# Pairing a minibinder with a strand edge of a SUKH-3 protein

An exposed β-strand edge poses a mixed chemical problem: its backbone offers hydrogen bonds that require an aligned partner, while its side chains and neighbors present both nonpolar and charged surface. The target here, a SUKH-3 domain-containing protein from Actinomycetes, has such an edge beside helices, and the binder is an 81-residue miniprotein. All structures and binding effects described here are computed predictions, not experimental measurements.

Target sequence: MRGPWRMRFAEAGLIMHEAAERFLAEFGGLYVNVHGPGISVARTPFEFDPELLIGEEDRFTAWSEEIGRHIFPLGELDEGRHDLGIDEFSEIYLVDRWAATFGRMPQAMENLVLGVKPRRLTG

Starting binder: MKEKLKIKLPKNALIKLKLINGGETVEVSTKKAPKDPEKKIKTMLKLFPPTTAPVEILVGDITLYAEYNEEKGIYEVKGEY

The two are predicted to dock like this:
Amino acid sequence: MRGPWRMRFAEAGLIMHEAAERFLAEFGGLYVNVHGPGISVARTPFEFDPELLIGEEDRFTAWSEEIGRHIFPLGELDEGRHDLGIDEFSEIYLVDRWAATFGRMPQAMENLVLGVKPRRLTG
Amino acid sequence: MKEKLKIKLPKNALIKLKLINGGETVEVSTKKAPKDPEKKIKTMLKLFPPTTAPVEILVGDITLYAEYNEEKGIYEVKGEY
């Protein structure tokens, strides 16, 4: 799962670290169309394709700096309403004008699939 | 998911998986053809808890059905259509 987006992100200071590489090798290109009630929030579709986030680089570099992690773009949640990212410790984030964590892999994937509300990081 | 997915699958084929999860029919699909379709199917099946209803797996023009074997704790492919 590689494409021209890897170079564009690197030019913006978003280096594809080993955790991102492993995640995308396994889950890249998947569209997961879940619906209905979740454990604590409704389940919504999500998709892993960093190409979708070309043009969003500043959002990721800003949150990486704020949180103190290297958050690499992964894809989209809820039909593009939120961005998804992964840090060097395999922690998965919702990234928007605010940020939240789904926790580390593999638990983060379960939380996305089963509808667990991510923990907000503002503060 | 174990040895029961050892079948020859077409290369350069998109994959779509349909199953019952939480009372709903849900779908997982690939947007690009995977290099290793058997491995990708295992990844897709692992996203969900086991289901008692058959799982439909489309690989290009081939339709497979898998059923969870509760005794062995794995999915087994029933056939090809």

In the starting model, the binder's second strand and the following loop pair with the backbone of target Gly29, Tyr31 and Asn33. Its first helix lies against target Phe27, Leu30 and Met109. Each design makes one change to the running best and is compared with it.

## The first helix and outlying positions

M44E puts a carboxylate in place of binder Met44, a helix residue resting on target Leu30. The predicted effect is strongly negative. The model finds no reliable bound arrangement, probably because burying a charge against leucine is costly.

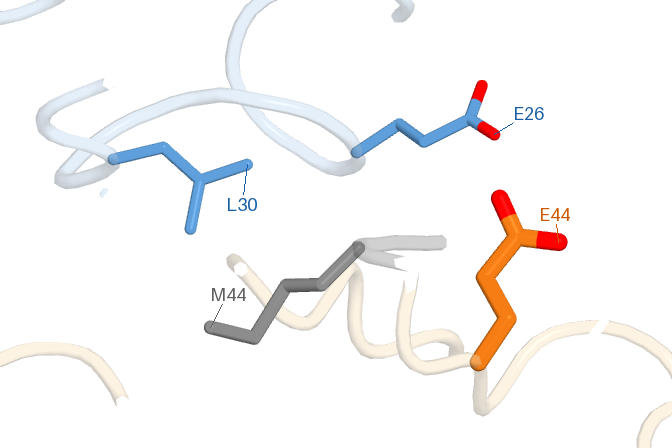
M44E laid onto the earlier design's pose near target Glu26 and Leu30, with the old side chain gray, the new one orange and target residues blue. Dashes in these pictures mark polar contacts in a single prediction; a bond that most other predictions lack is treated as absent in the text.

T63N alters binder Thr63, on the fourth strand and without lasting target contact. The change is predicted to be neutral and is not kept. Asparagine also stays clear of the target, which may explain the indifference.

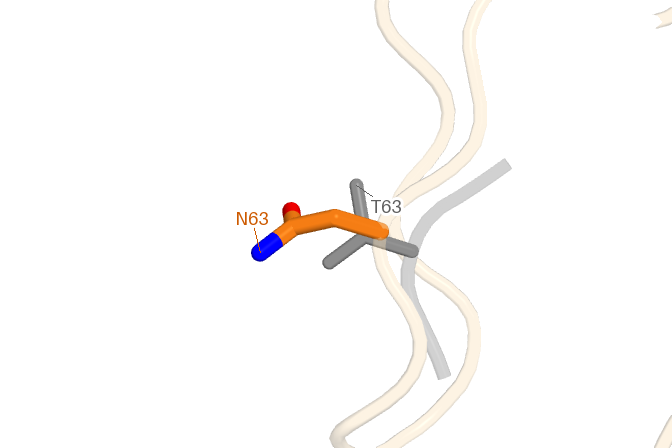
T63N, with no target residue near enough to draw.

F48H replaces binder Phe48, a loop residue just past the helix that lies against target Val34 and Val113. The design underperforms in silico. Histidine holds neither contact, and binder Asn21 loses a hydrogen bond to target Arg43. A polar ring plausibly suits these valines poorly.

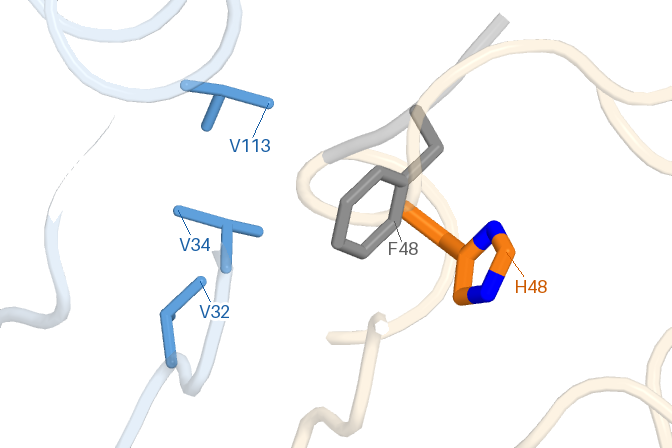
F48H beside target Val32, Val34 and Val113.

F48I exchanges the same phenylalanine, with its contacts to target Val34 and Val113, for a branched aliphatic residue. This is predicted to be beneficial, and the design becomes the running best. Ile48 itself has no persistent target contact, but binder Pro49 now meets target Val113, and binder Glu24 forms a salt bridge with target Arg43. The binder gives up the Asn21 hydrogen bond and the packing of its Lys31 against target Glu47. A smaller residue that remains nonpolar may let its neighbors settle more favorably.

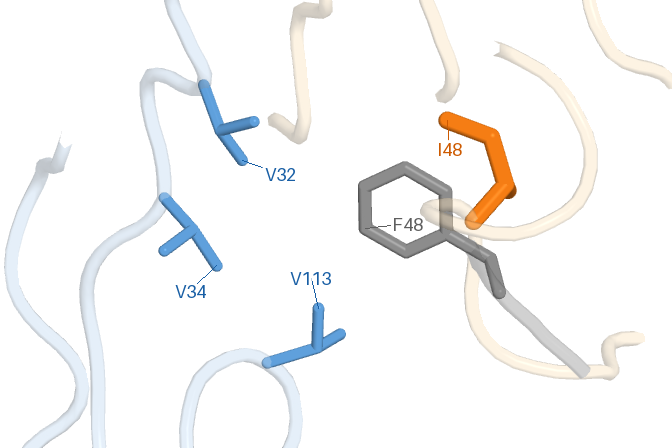
F48I beside target Val32, Val34 and Val113.

## The pairing strand and its neighbors

E27R reverses the charge of binder Glu27, whose backbone pairs with target Asn33. The predicted effect is negligible, so glutamate stays. Arginine makes the same backbone bond, suggesting that charge matters little here.

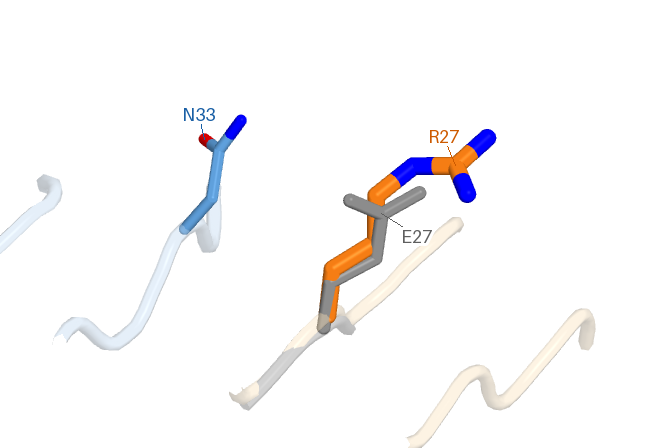
E27R opposite target Asn33.

K32E reverses the charge of binder Lys32, a loop residue with no stable target partner. The design outperforms the running best in silico, and K32E is carried forward with F48I. Glu32 has no stable partner in this model either, so direct contacts do not explain the gain, although attraction to nearby target Arg2 is possible.

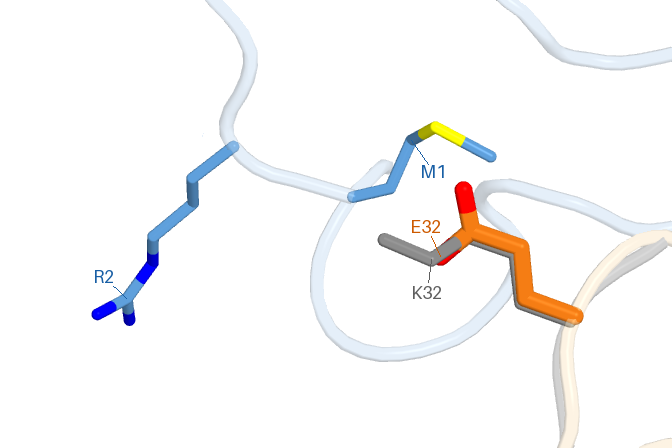
K32E near target Met1 and Arg2.

M44H places an imidazole ring where binder Met44 meets target Leu30. The change is predicted to be strongly deleterious. As with glutamate, no dependable binding mode emerges; a rigid, polar ring seems a poor substitute for a flexible, nonpolar chain.

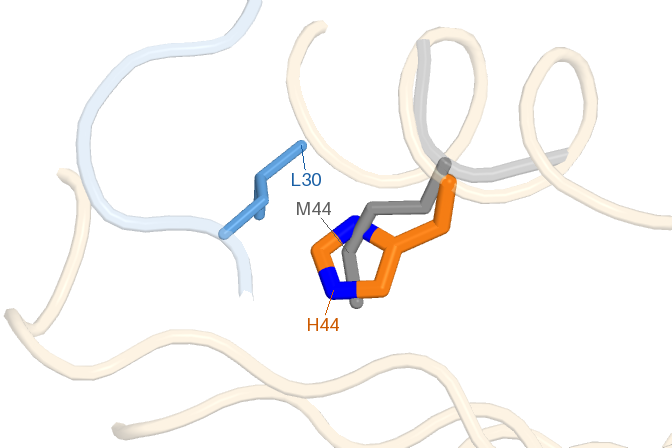
M44H beside target Leu30.

S29D adds a charge at binder Ser29, the backbone partner of target Tyr31. In silico the design is level with the running best, which stands. Aspartate preserves the pairing, consistent with a position that contributes mainly through its backbone.

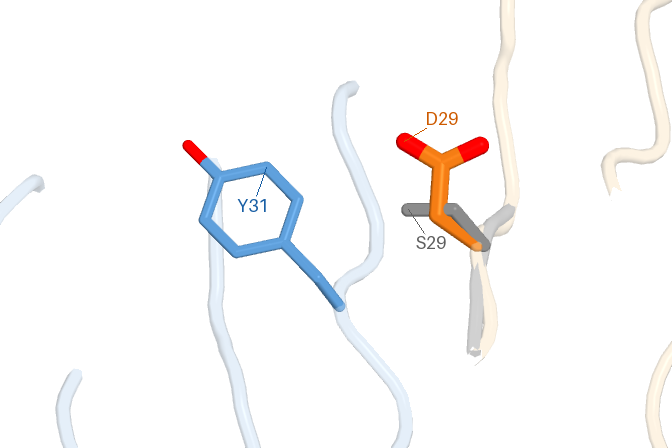
S29D opposite target Tyr31.

## The helix face over the nonpolar patch

L47A shortens binder Leu47, which nestles against target Phe27 and Met109. The design underperforms by a wide margin in silico. Alanine only grazes target Val32, Met109 and Val113, probably leaving the hollow between them underfilled.

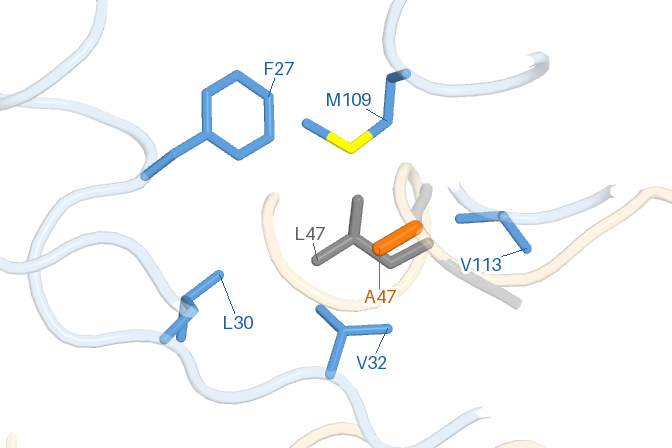
L47A among target Phe27, Leu30, Val32, Met109 and Val113.

L47V puts a β-branched residue in place of that leucine on target Phe27 and Met109. The predicted effect is neutral, and leucine is retained. Valine keeps both contacts and adds target Val32. Binder Val26 and Val28 gain target Val113 and Leu30 respectively, and binder Thr25 makes a backbone hydrogen bond to target Arg43, while binder Thr43 leaves target Phe27. Small adjustments appear to compensate for the missing carbon.

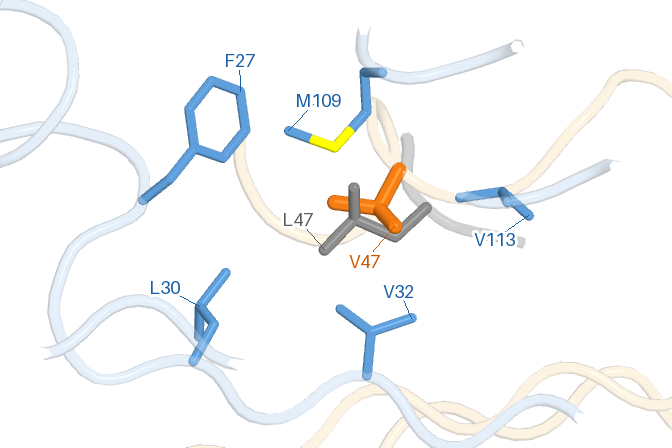
L47V among target Phe27, Leu30, Val32, Met109 and Val113.

M44I swaps binder Met44, on target Leu30, for a nonpolar residue of similar size. A large negative effect is predicted. Isoleucine still touches that leucine, so the contacts do not account for the loss. Taken with glutamate and histidine, it suggests that the position depends on methionine's unbranched, flexible shape as well as its hydrophobicity.

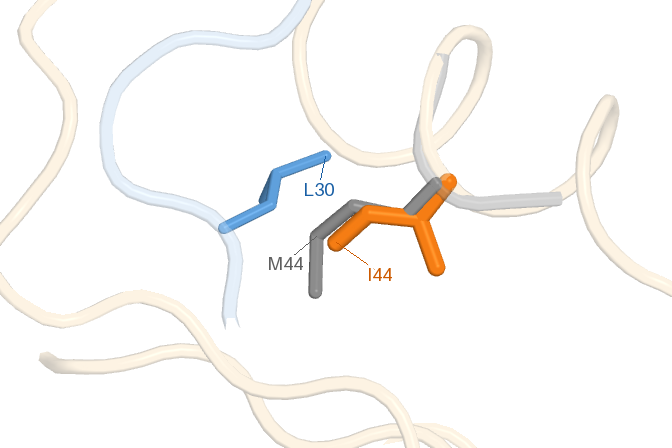
M44I beside target Leu30.

L47W introduces an indole where binder Leu47 contacts target Phe27 and Met109. This is predicted to be highly deleterious. The binder can no longer be placed with confidence, probably because a space that accommodates leucine or valine cannot hold tryptophan.

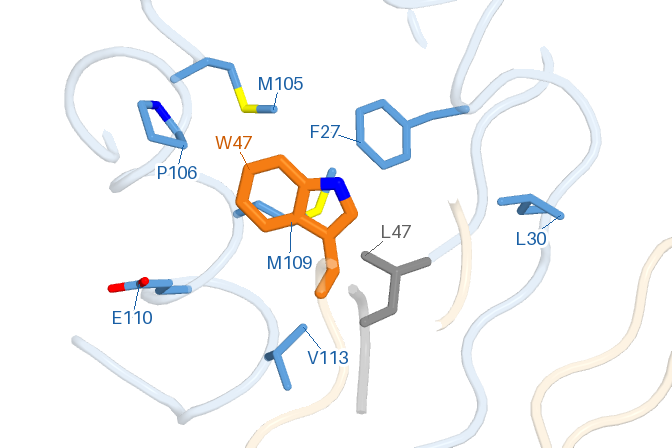
L47W laid onto the earlier design's pose, with nearby target residues including Phe27, Leu30, Met109 and Val113.

## Where the strand and helix meet the target

E27G removes the side chain of binder Glu27, the strand partner of target Asn33. The predicted effect is negative. The backbone bond survives, and since arginine is tolerated, glycine's flexibility and low strand propensity are likelier causes than the lost charge.

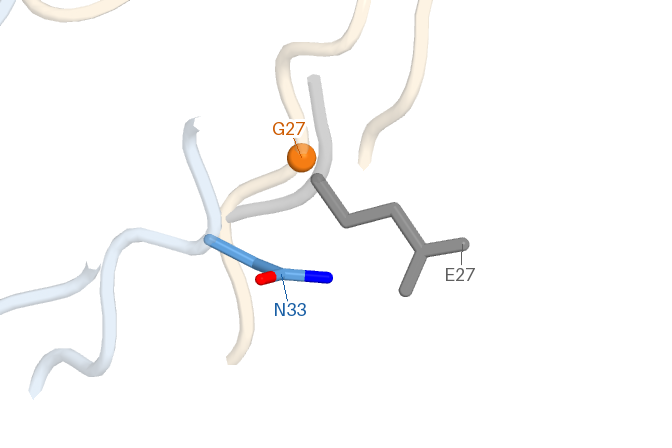
E27G opposite target Asn33.

T30Y enlarges binder Thr30, a strand residue that only brushes target Gly29 and Leu30. In silico, the design falls far below the running best. Tyrosine packs against both and hydrogen-bonds to the backbone of target Glu26, while binder Lys40 gains a bond to the backbone of target Ala25. However, binder Met44 loses target Leu30, and binder Leu47 loses target Phe27. The ring seems to make its contacts at the expense of more valuable helix packing.

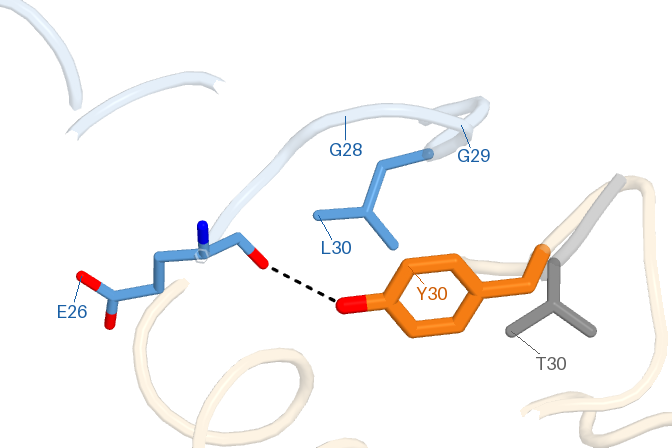
T30Y near target Glu26, Gly28, Gly29 and Leu30.

V28A trims binder Val28, which sits against target Val32. The change is predicted to be strongly deleterious. Alanine hardly reaches target Tyr31 and Val32, although binder Thr30 now packs against target Leu30. Valine probably supplies both nonpolar bulk and a preference for strand geometry.

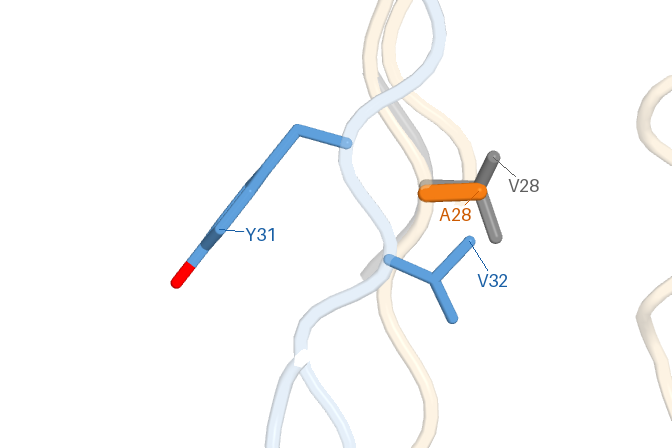
V28A beside target Tyr31 and Val32.

T43M lengthens binder Thr43, a helix residue lying against target Glu26 and Phe27 in the running best. The design underperforms severely in silico. Methionine keeps only the glutamate contact, and binder Lys40 loses its hydrogen bond to that residue's backbone. The longer chain may push the helix out of position.

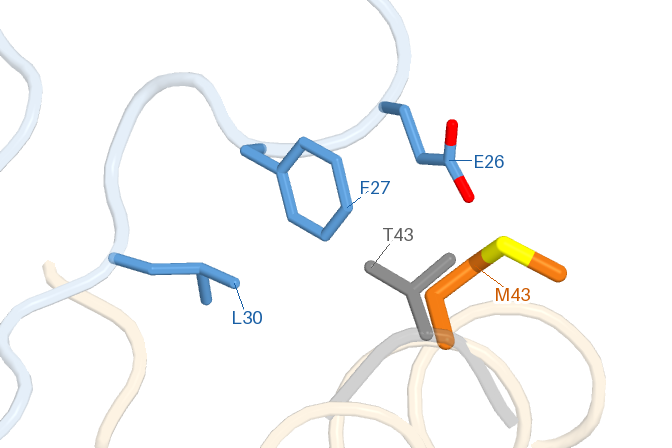
T43M near target Glu26, Phe27 and Leu30.

E27P places proline at binder Glu27, within the backbone pairing to target Asn33. The predicted effect is large and negative. A backbone bond to the asparagine remains, but binder Leu47 loses target Phe27. Proline lacks an amide hydrogen and restricts the backbone, so it may distort the strand and shift the binder.

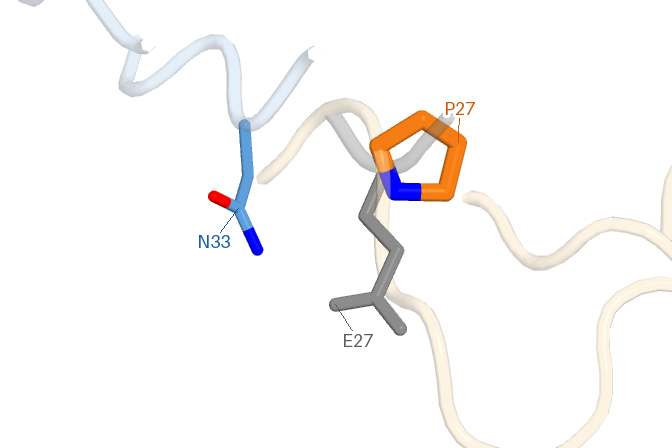
E27P opposite target Asn33.

## The binder's loops

G60K gives a charged side chain to binder Gly60, a loop residue with no sustained target contact. The change is predicted to be beneficial and joins F48I/K32E in the running best. Lys60 also stays away from the target, though binder Thr30 gains packing against target Leu30. The effect is presumably indirect, and the contacts leave its cause unclear.

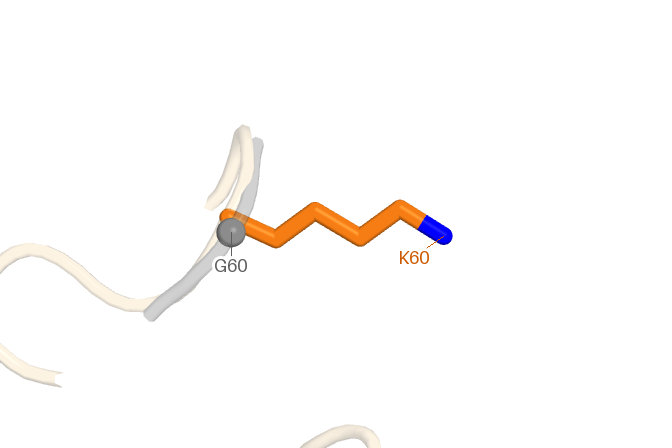
G60K, with no target residue near enough to draw.

K31Q removes the charge of binder Lys31, which pairs with and packs against target Gly29 and forms salt bridges with target Glu47 and Asp49. The design performs about equally in silico, so lysine stays. Glutamine keeps the Gly29 interactions and leans on target Tyr31. Either this packing offsets the lost salt bridges, or they contribute little.

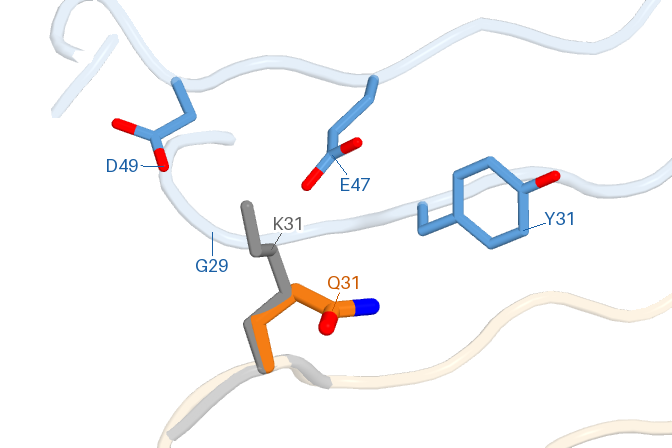
K31Q near target Gly29, Tyr31, Glu47 and Asp49.

## The interface as a whole

The best design overall is F48I/K32E/G60K. It far outperforms the starting binder in silico, and its interface is modelled with confidence.

Final binder: MKEKLKIKLPKNALIKLKLINGGETVEVSTKEAPKDPEKKIKTMLKLIPPTTAPVEILVKDITLYAEYNEEKGIYEVKGEY

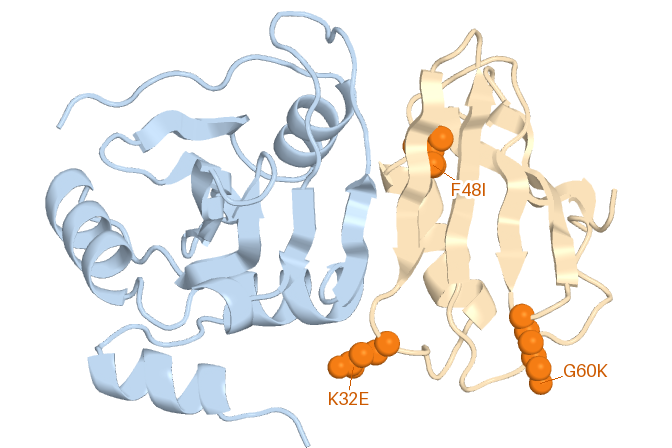
The final complex, with the target pale blue, the binder pale orange and the side chains changed by F48I/K32E/G60K as orange spheres.

The predictions favor a binder whose positions 27, 29 and 31 pair with the backbone of target Asn33, Tyr31 and Gly29. Each tolerates a change of charge, but glycine and especially proline are disfavored at 27. Around this core, they favor isoleucine over phenylalanine or histidine at binder position 48, lysine at 60, and glutamate at 32, which forms a salt bridge with target Arg2 in the final model.

Closely fitted nonpolar side chains appear to carry the interface alongside the strand pairing: valine at binder position 28 against target Val32, methionine at 44 against target Leu30, and leucine or valine at 47 against target Phe27 and Met109. The predictions argue against alanine at binder positions 28 and 47, polar or β-branched replacements at 44, tryptophan at 47, and bulky substitutes for the threonines at 30 and 43.